# Designing a minibinder against RecX

The target is RecX from a Bacillota bacterium, a regulator of the recombination protein RecA. The sequence shown may cover only one domain.

Target sequence: MKAEQSEKEALEKAFRYLAQRDRTRGEMAAYLASRGYGEGVIAHTLQRLTSLGYIDDRRFVRQWIAWRRRKSGYHRLRQDLLARGVERQIVDEEMADLSPEDEQEHAIARELARQRMLRYCGDAPEAAARKLAAYLARRGFAFGIISKVVRELMDGPLA

Starting binder, 65 residues: MMKKLDLIDKYGNPWYYKRDGDTVTIFSINKDDGNPDVLIIDDDDITEEEIKEEAKERIKFYGLD

Backbone model:
């Protein structure tokens, strides 16, 4: 394909792809590669979209966290953003003020666990504790947080 | 195996889910290019009603409501 014509076509396809929803740089790159564009055309298109503000991975990360923070621990948030095609450096920089072991993680895990525990009210305490720990692990909370929350809920006023 | 959520976003794209072990995948099929929009939930005890609510939230996150 002629480079100028390929760049025009790639940009048009990129705008159609964006018209449905925001895309990350990695998502757009994969999409254009699947449509048969070469690396040079893809790089040019991504640079243009980023300079125009149509792709902004840092903004996407902040929006994703704002949406998922109350439903996910630190590790799940990070894993999900990487899977969405955001570069590791950007994810780590935007998440730099979050910690897998801080009071915010504890508060989120405790509220999720409190709600989830209602499903286990018919289980023996040891089985309920194991199910709760597994649930929090899948939600991406660190072991220290999981241990603390499970102990608090099994030994607290709800126990 | 895909199951239909009876959700269609503002562009007419239907939304589906499938279960694979402890993982639920929620996705849409774009009528114009057929590429699925994949969202993943690890929850072995999530109900279909909760899956539908997650899909609605993702539709809202993407501005598709």
């Amino acid at each position: 394909m002629k480079a100028e014509q390929s760049e025009k076509e790639a940009l048009e396809k990129a705008f159609r792809y964006l018209a449905q929803r925001d895309r990350t740089r990695g998502e757009m790159a994969a999409y254009l590669a699947s449509r048969g564009y070469g690396e040079g055309v893809i790089a040019h298109t991504l640079q243009r979209l980023t300079s125009l503000g149509y792709i902004d991975d840092r903004r996407f990360v902040r929006q994703w966290i704002a949406w998922r923070r109350r439903k996910s621990g630190y590790h799940r948030l990070r894993q999900d953003l990487l899977a969405r095609g955001v570069e590791r450096q950007i994810v780590d920089e935007e998440m730099a003020d979050l910690s897998p072991e801080d009071e915010q993680e504890h508060a989120i895990a405790r509220e999720l666990a409190r709600q989830r525990m209602l499903r286990y009210c018919g289980d023996a305490p040891e089985a309920a504790a194991r199910k709760l720990a597994a649930y929090l692990a899948r939600r991406g909370f660190a072991f220290g947080i999981i241990s603390k929350v499970v102990r608090e809920l099994m030994d607290g006023p709800l126990a | 195996m895909m199951k239909k959520l009876d959700l269609i976003d503002k562009y007419g794209n239907p939304w589906y889910y499938k279960r694979d072990g402890d993982t639920v995948t929620i996705f849409s099929i774009n009528k114009d290019d057929g590429n699925p929009d994949v969202l993943i939930i690890d929850d072995d005890d999530i109900t279909e009603e909760e899956i539908k609510e997650e899909a609605k939230e993702r539709i809202k996150f993407y501005g598709l409501d």

The site is mostly helical and rich in arginines, including target R21, R68, R76, R84, R116 and R119, with aromatic residues such as F60, W64 and W67 among them. The binder meets it with its third strand, its loops and its helix. All structures and binding effects here come from computer prediction, not laboratory measurement. Each round alters the current lead, which at first is the starting binder.

## Round 1: Y11L/D37Q

Do the replacements Y11L/D37Q make this binder stickier to the target?

Result: Yes, it is predicted to be stickier, and the pair becomes part of the current lead.

In a binder loop, L11 keeps the tyrosine's contact with target Q20 but loses its hydrogen bond to the backbone of A19. On the third strand, Q37 gives up the aspartate's salt bridge to target R21 and only grazes it. Binder Y62 gains contact with target F60. These mixed changes do not readily explain the gain, and neither replacement can be credited alone.

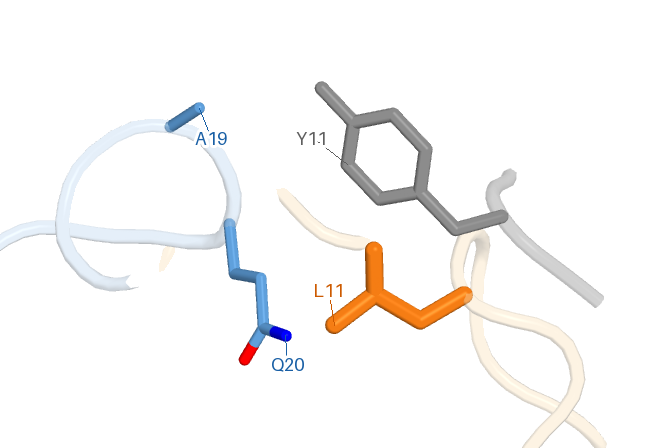
Y11L beside target A19 and Q20, with the old side chain gray, the new one orange and target residues blue. Only one of the repeated predictions is pictured each time, with dashes for its possible hydrogen bonds; the description keeps to bonds found in a majority of the models.

## Round 2: Y62L

What is the expected effect of Y62L on binding?

Result: It is expected to diminish binding greatly, so the lead is unchanged.

Y62, in the binder's helix, rests against target R21 and F60. With leucine, the model cannot place the binder reliably, so there are no new contacts to read. This particular lead may depend on the ring's broad surface to stay seated.

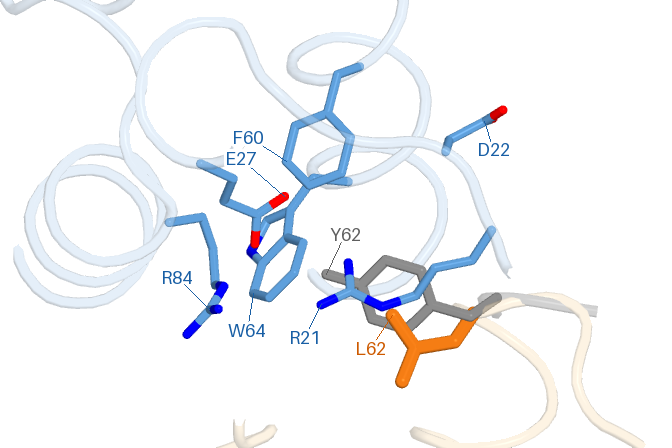
Y62L laid onto the earlier pose, near target R21, F60 and R84.

## Round 3: E57Y

Which way does affinity for the target move with E57Y?

Result: Sharply downward in the prediction, and E57 stays.

This helix glutamate lies against target W67 and forms a salt bridge with K71. Tyrosine is bulkier and uncharged, and the variant yields no trustworthy complex. Losing the partner for K71 is a plausible cause.

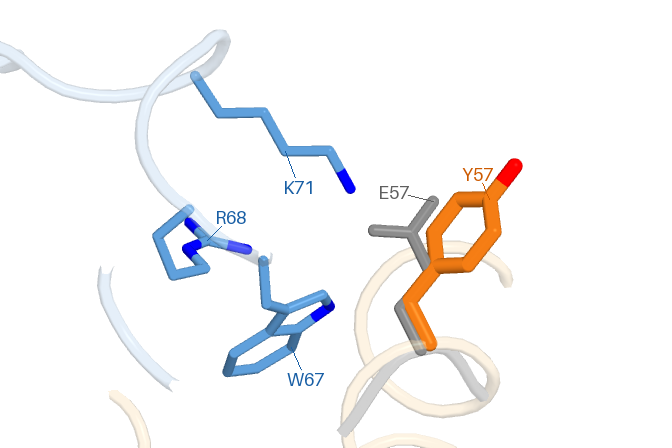
E57Y overlaid on the earlier pose, with target W67, R68 and K71.

## Round 4: L64E

Does L64E make the binder stickier?

Result: No, it is predicted to be far less sticky, and the replacement is dropped.

L64, in the binder's terminal loop, only brushes target Q20 and R21. An acid near an arginine might seem attractive, yet the binder's placement becomes uncertain. Such faint contacts do not explain the loss; perhaps leucine supports the binder's own fold.

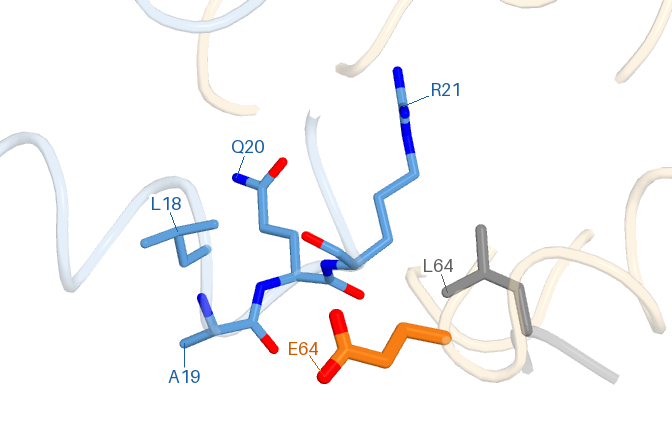
L64E placed on the earlier pose, near target L18, A19, Q20 and R21.

## Round 5: F61M

What should we expect F61M to do to binding?

Result: It is expected to weaken binding severely, so F61 remains.

From the binder's helix, F61 nestles among target F60, Q63, W64 and W67. Methionine is also hydrophobic, but it is flexible and lacks a flat ring, and no dependable binding arrangement emerges. This aromatic patch probably calls for an aromatic partner.

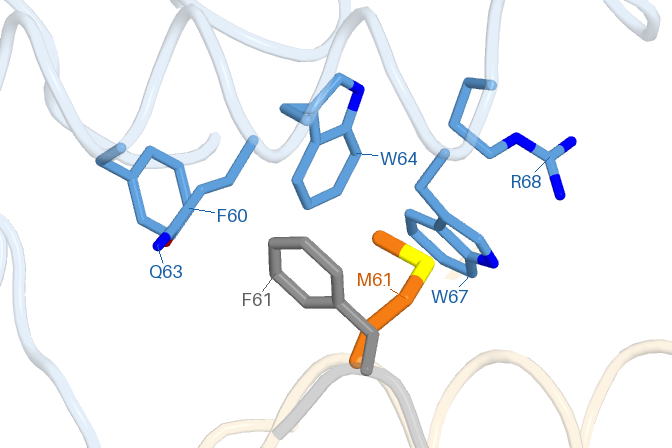
F61M superimposed on the earlier pose, among target F60, Q63, W64 and W67.

## Round 6: D45E

In which direction does D45E move affinity?

Result: Downward, by the model's estimate, and the lead keeps D45.

This binder loop residue hydrogen-bonds to target R119 through a backbone link. The longer glutamate preserves that, adds a salt bridge to R116, and leans on and hydrogen-bonds to Y120. Elsewhere, binder Y62 loses touch with target F60. The local gains do not account for the decline: a richer set of contacts need not mean a better design.

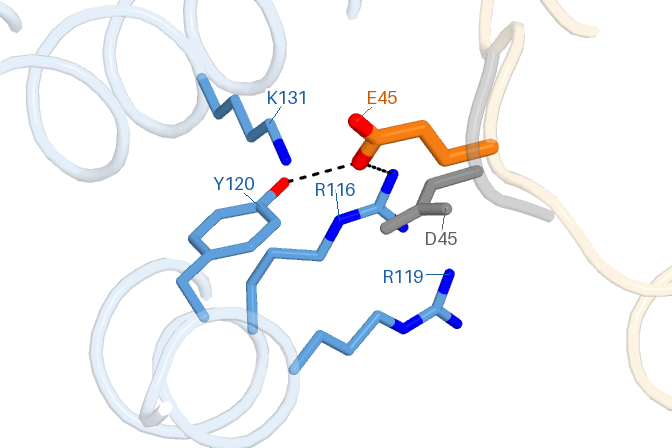
D45E with target R116, R119, Y120 and K131.

## Round 7: E57L

Is the binder stickier with E57L?

Result: No, it is much less sticky in the model, and the replacement is set aside.

Leucine maintains the helix's contact with target W67 but cannot pair with K71. A new salt bridge from binder D45 to target R116 does not compensate. Tyrosine and leucine both remove the charge and both fare badly, which suggests that the carboxylate matters here.

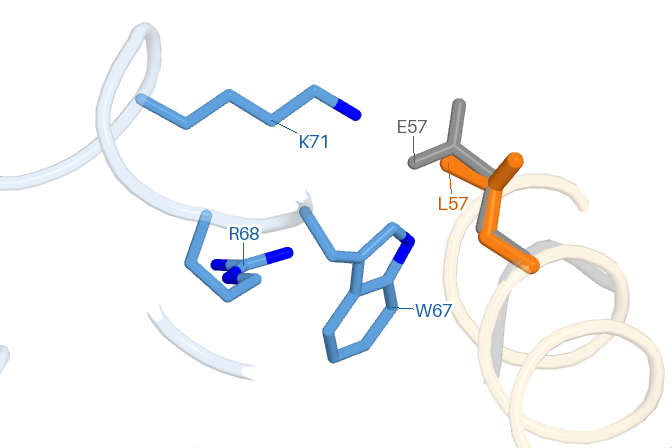
E57L beside target W67, R68 and K71.

## Round 8: D43M

What effect is D43M expected to have on binding?

Result: It is expected to diminish binding, so D43 is retained.

The binder's loop aspartate forms a salt bridge with target R116, whereas methionine merely skims R138 and R139. Binder D44 comes to rest on R138, but D42 loses a backbone hydrogen bond to it. Binder Y62 also leaves target F60, and binder R58 approaches the like-charged target R68. A neutral, oily side chain seems poorly suited to this arginine cluster.

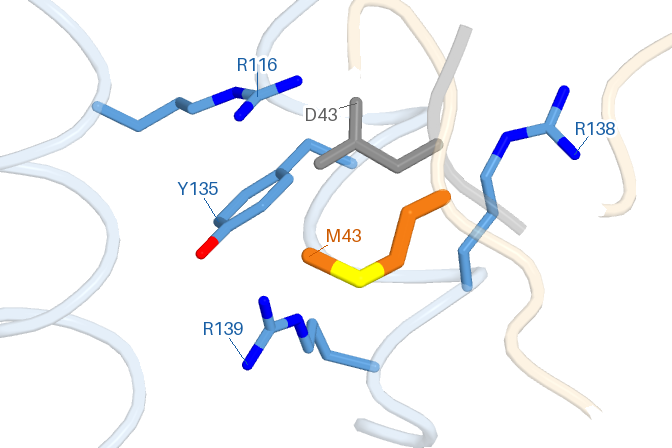
D43M among target R116, Y135, R138 and R139.

## Round 9: E54Q

Where does affinity go with E54Q?

Result: Steeply downward, as computed, and the lead stands.

In the binder's helix, E54 makes a salt bridge with target R68. Glutamine has nearly the same shape but offers only a hydrogen bond, and binder Y62 again loses contact with target F60. With size held steady, the missing negative charge is the likely explanation.

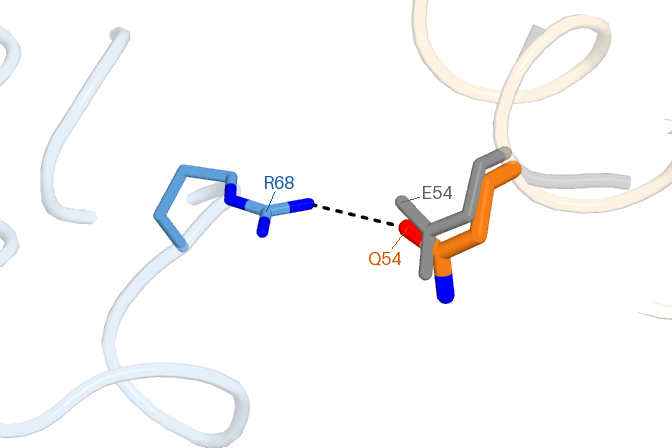
E54Q facing target R68.

## Round 10: R58Y

Does R58Y make this binder stickier?

Result: Yes, it is predicted to be far stickier, and this variant becomes the current lead.

The helix arginine touches target W64 and W67, but holds its positive charge close to target R84. Tyrosine gives up W64, stays against W67, and both lies along R84 and hydrogen-bonds to it. Binder E57 also gains a hydrogen bond to W67. The benefit probably comes from exchanging a repulsion for a polar ring that suits both tryptophan and arginine.

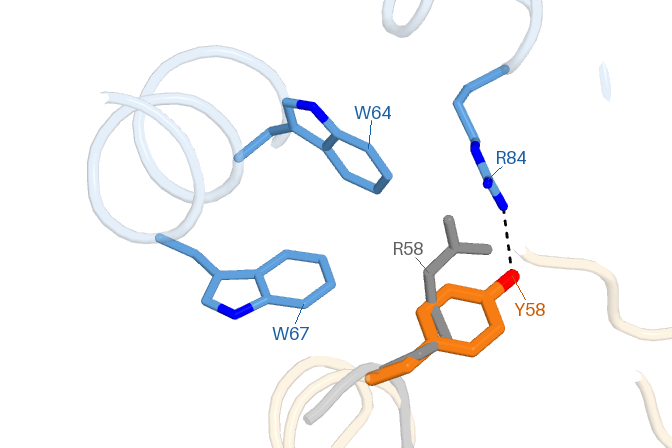
R58Y with target W64, W67 and R84.

## Round 11: D42P

What is the expected effect of D42P?

Result: It is expected to leave binding about the same, and it is not adopted.

On the binder's third strand, D42 forms a salt bridge with target R76 and touches R138. Proline sits against both and makes a backbone hydrogen bond with R138. Meanwhile, binder Q37 settles against target R21, and binder D44 loses its bridge to R116. Close contact can apparently stand in for charge at this position.

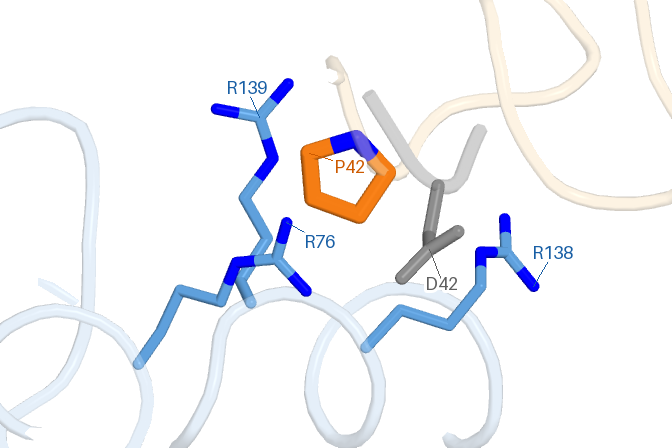
D42P near target R76, R138 and R139.

## Round 12: Y62L

With Y58 in the lead, which way does Y62L move affinity?

Result: Nowhere to speak of in the prediction, so Y62 stays.

Leucine keeps contact with target R21 but not F60, while binder L39 meets target W67 and binder D44 meets R138. The same replacement was very costly in round 2, and the two leads differ only at position 58. Y58 may secure the helix well enough to make the ring at 62 dispensable.

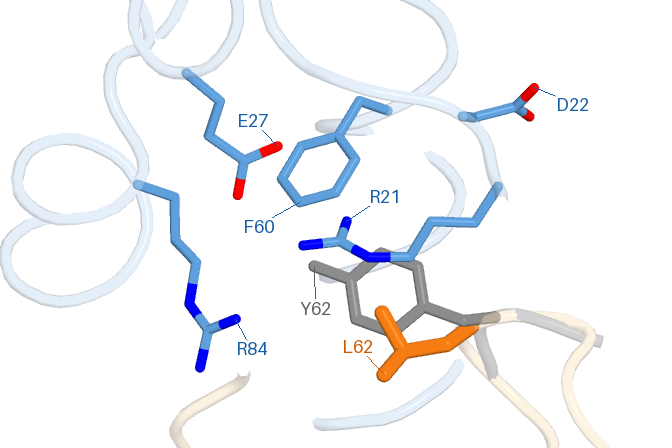
Y62L with target R21, D22, E27, F60 and R84.

## Round 13: E54Q

Does E54Q make the Y58 lead stickier?

Result: No, it is predicted to be less sticky, and E54 is kept.

Here the binder's glutamate bridges to both target R68 and K71, while glutamine manages only a hydrogen bond to R68. The penalty is milder than in round 9, but both backgrounds point to a preference for negative charge.

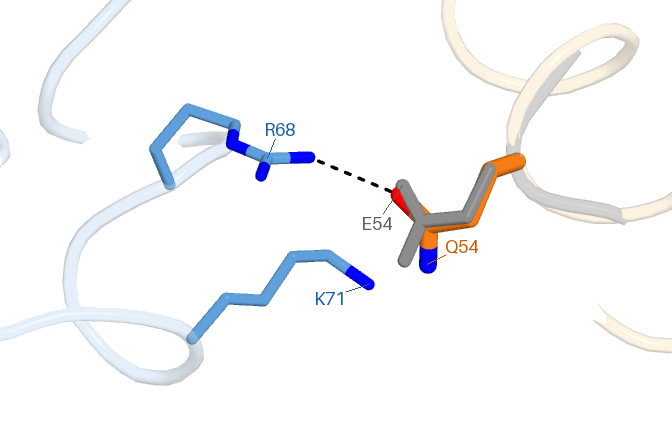
E54Q beside target R68 and K71.

## Round 14: Q37S

How is Q37S expected to affect binding?

Result: It is expected to enhance binding, and S37 joins the current lead.

In the Y58 lead, Q37 on the third strand hydrogen-bonds to target R21. The shorter serine hardly reaches R21, and binder Y62 forms a hydrogen bond with it instead. Binder N30 loses its hydrogen bond to target Q20. A small side chain may leave R21 freer to meet Y62, though this exchange does not clearly explain the gain.

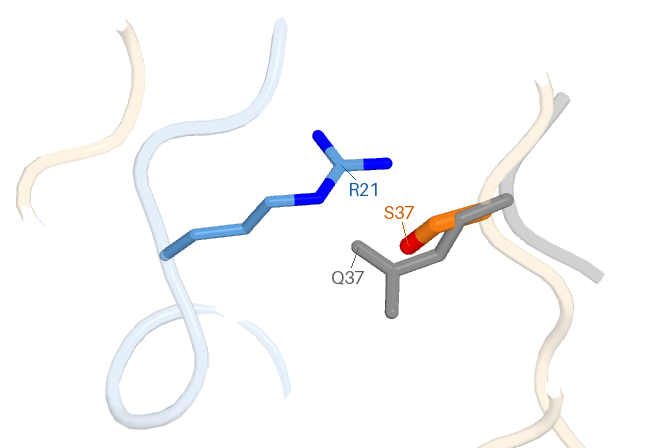
Q37S next to target R21.

## Round 15: D45E

Which way does D45E move affinity in the S37 lead?

Result: Predicted affinity stays put, more or less, and D45 remains.

The loop glutamate keeps the backbone link to target R119, but trades the aspartate's salt bridge with R119 for one with R116, and engages Y120 as before. Binder D44 loses its own bridge to R116, while D42 gains a backbone hydrogen bond to target R138. The acids seem largely to be swapping partners, and in neither background does the extra length help.

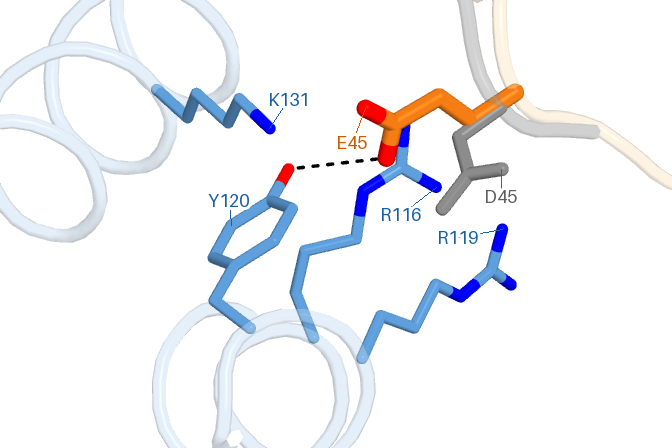
D45E alongside target R116, R119, Y120 and K131.

## Round 16: Y62L

Does Y62L make the S37 lead stickier?

Result: No, it is modelled as about equally sticky, and the lead is unchanged.

Leucine still touches target R21, but loses the tyrosine's hydrogen bond to it and the contact with F60. Binder S37 picks up a hydrogen bond to R21, and binder L39 reaches target W67. As in round 12, a lead carrying Y58 tolerates the change, perhaps because nearby residues compensate.

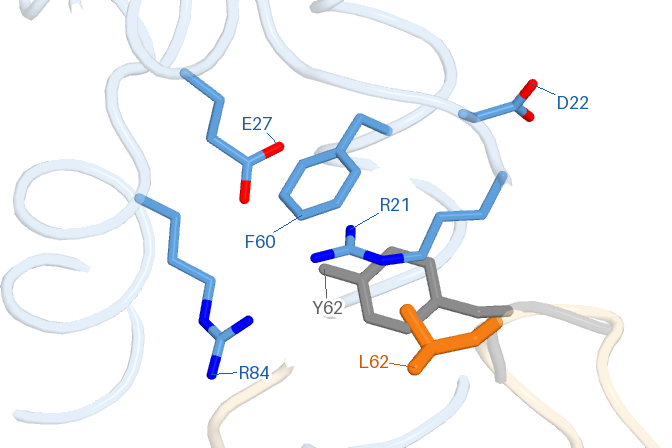
Y62L amid target R21, D22, E27, F60 and R84.

## Round 17: D44W/Y58L

What is the expected effect of D44W/Y58L on binding?

Result: The pair is expected to diminish binding greatly, and neither is carried forward.

In the binder's loop, W44 loses the salt bridge to target R116 and only grazes R138. In the helix, L58 keeps contact with target W67 but lets go of R84. Binder Y62 loses its R21 hydrogen bond and its F60 contact. New contacts from binder S37, L39 and D43 to target R21, W64 and Y135, respectively, do not make up the difference. Round 10 makes the loss of Y58 a suspect, but the two effects cannot be separated.

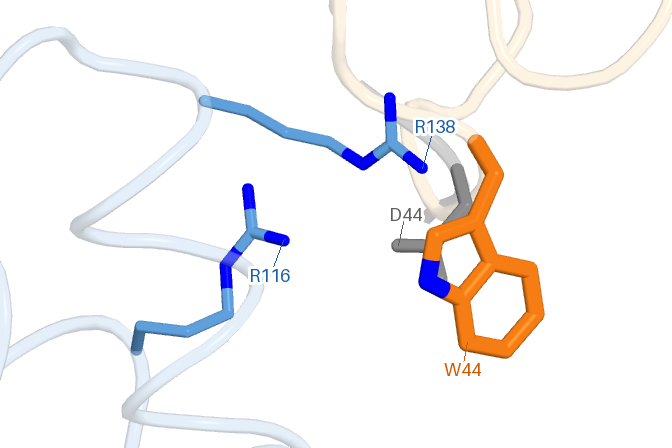
D44W near target R116 and R138.

## What RecX wants from a binder

The best design is the lead from round 14, which differs from the start by Y11L/D37S/R58Y. It is predicted to bind far better than the starting binder, and its interface is modelled with confidence.

Final sequence: MMKKLDLIDKLGNPWYYKRDGDTVTIFSINKDDGNPSVLIIDDDDITEEEIKEEAKEYIKFYGLD

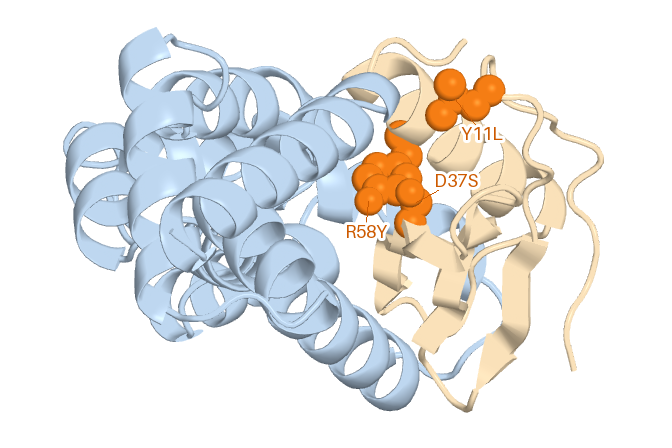
The whole final complex, with the target pale blue, the binder pale orange and side chains that differ from the start as orange spheres.

The predictions favor a binder helix that combines rings with acids. Binder F61 fills the aromatic patch of target F60, W64 and W67, and binder Y58 spans target W67 and R84. Beside them, binder E54 and E57 supply negative charge for target R68 and K71. In the loop, an acid is favored at binder position 43, facing target R116 and R139, and aspartate is sufficient at 45, facing R119.

Near target R21, the predictions prefer a small serine to glutamine at binder position 37. Position 42 tolerates proline, and position 62 accepts leucine once Y58 is present. The separate contributions of binder L11 and D44 remain unresolved.

The predictions argue against placing a positive charge beside target R84, neutralizing binder positions 43, 54 or 57, exchanging the ring at 61 for methionine, or putting glutamate in place of L64.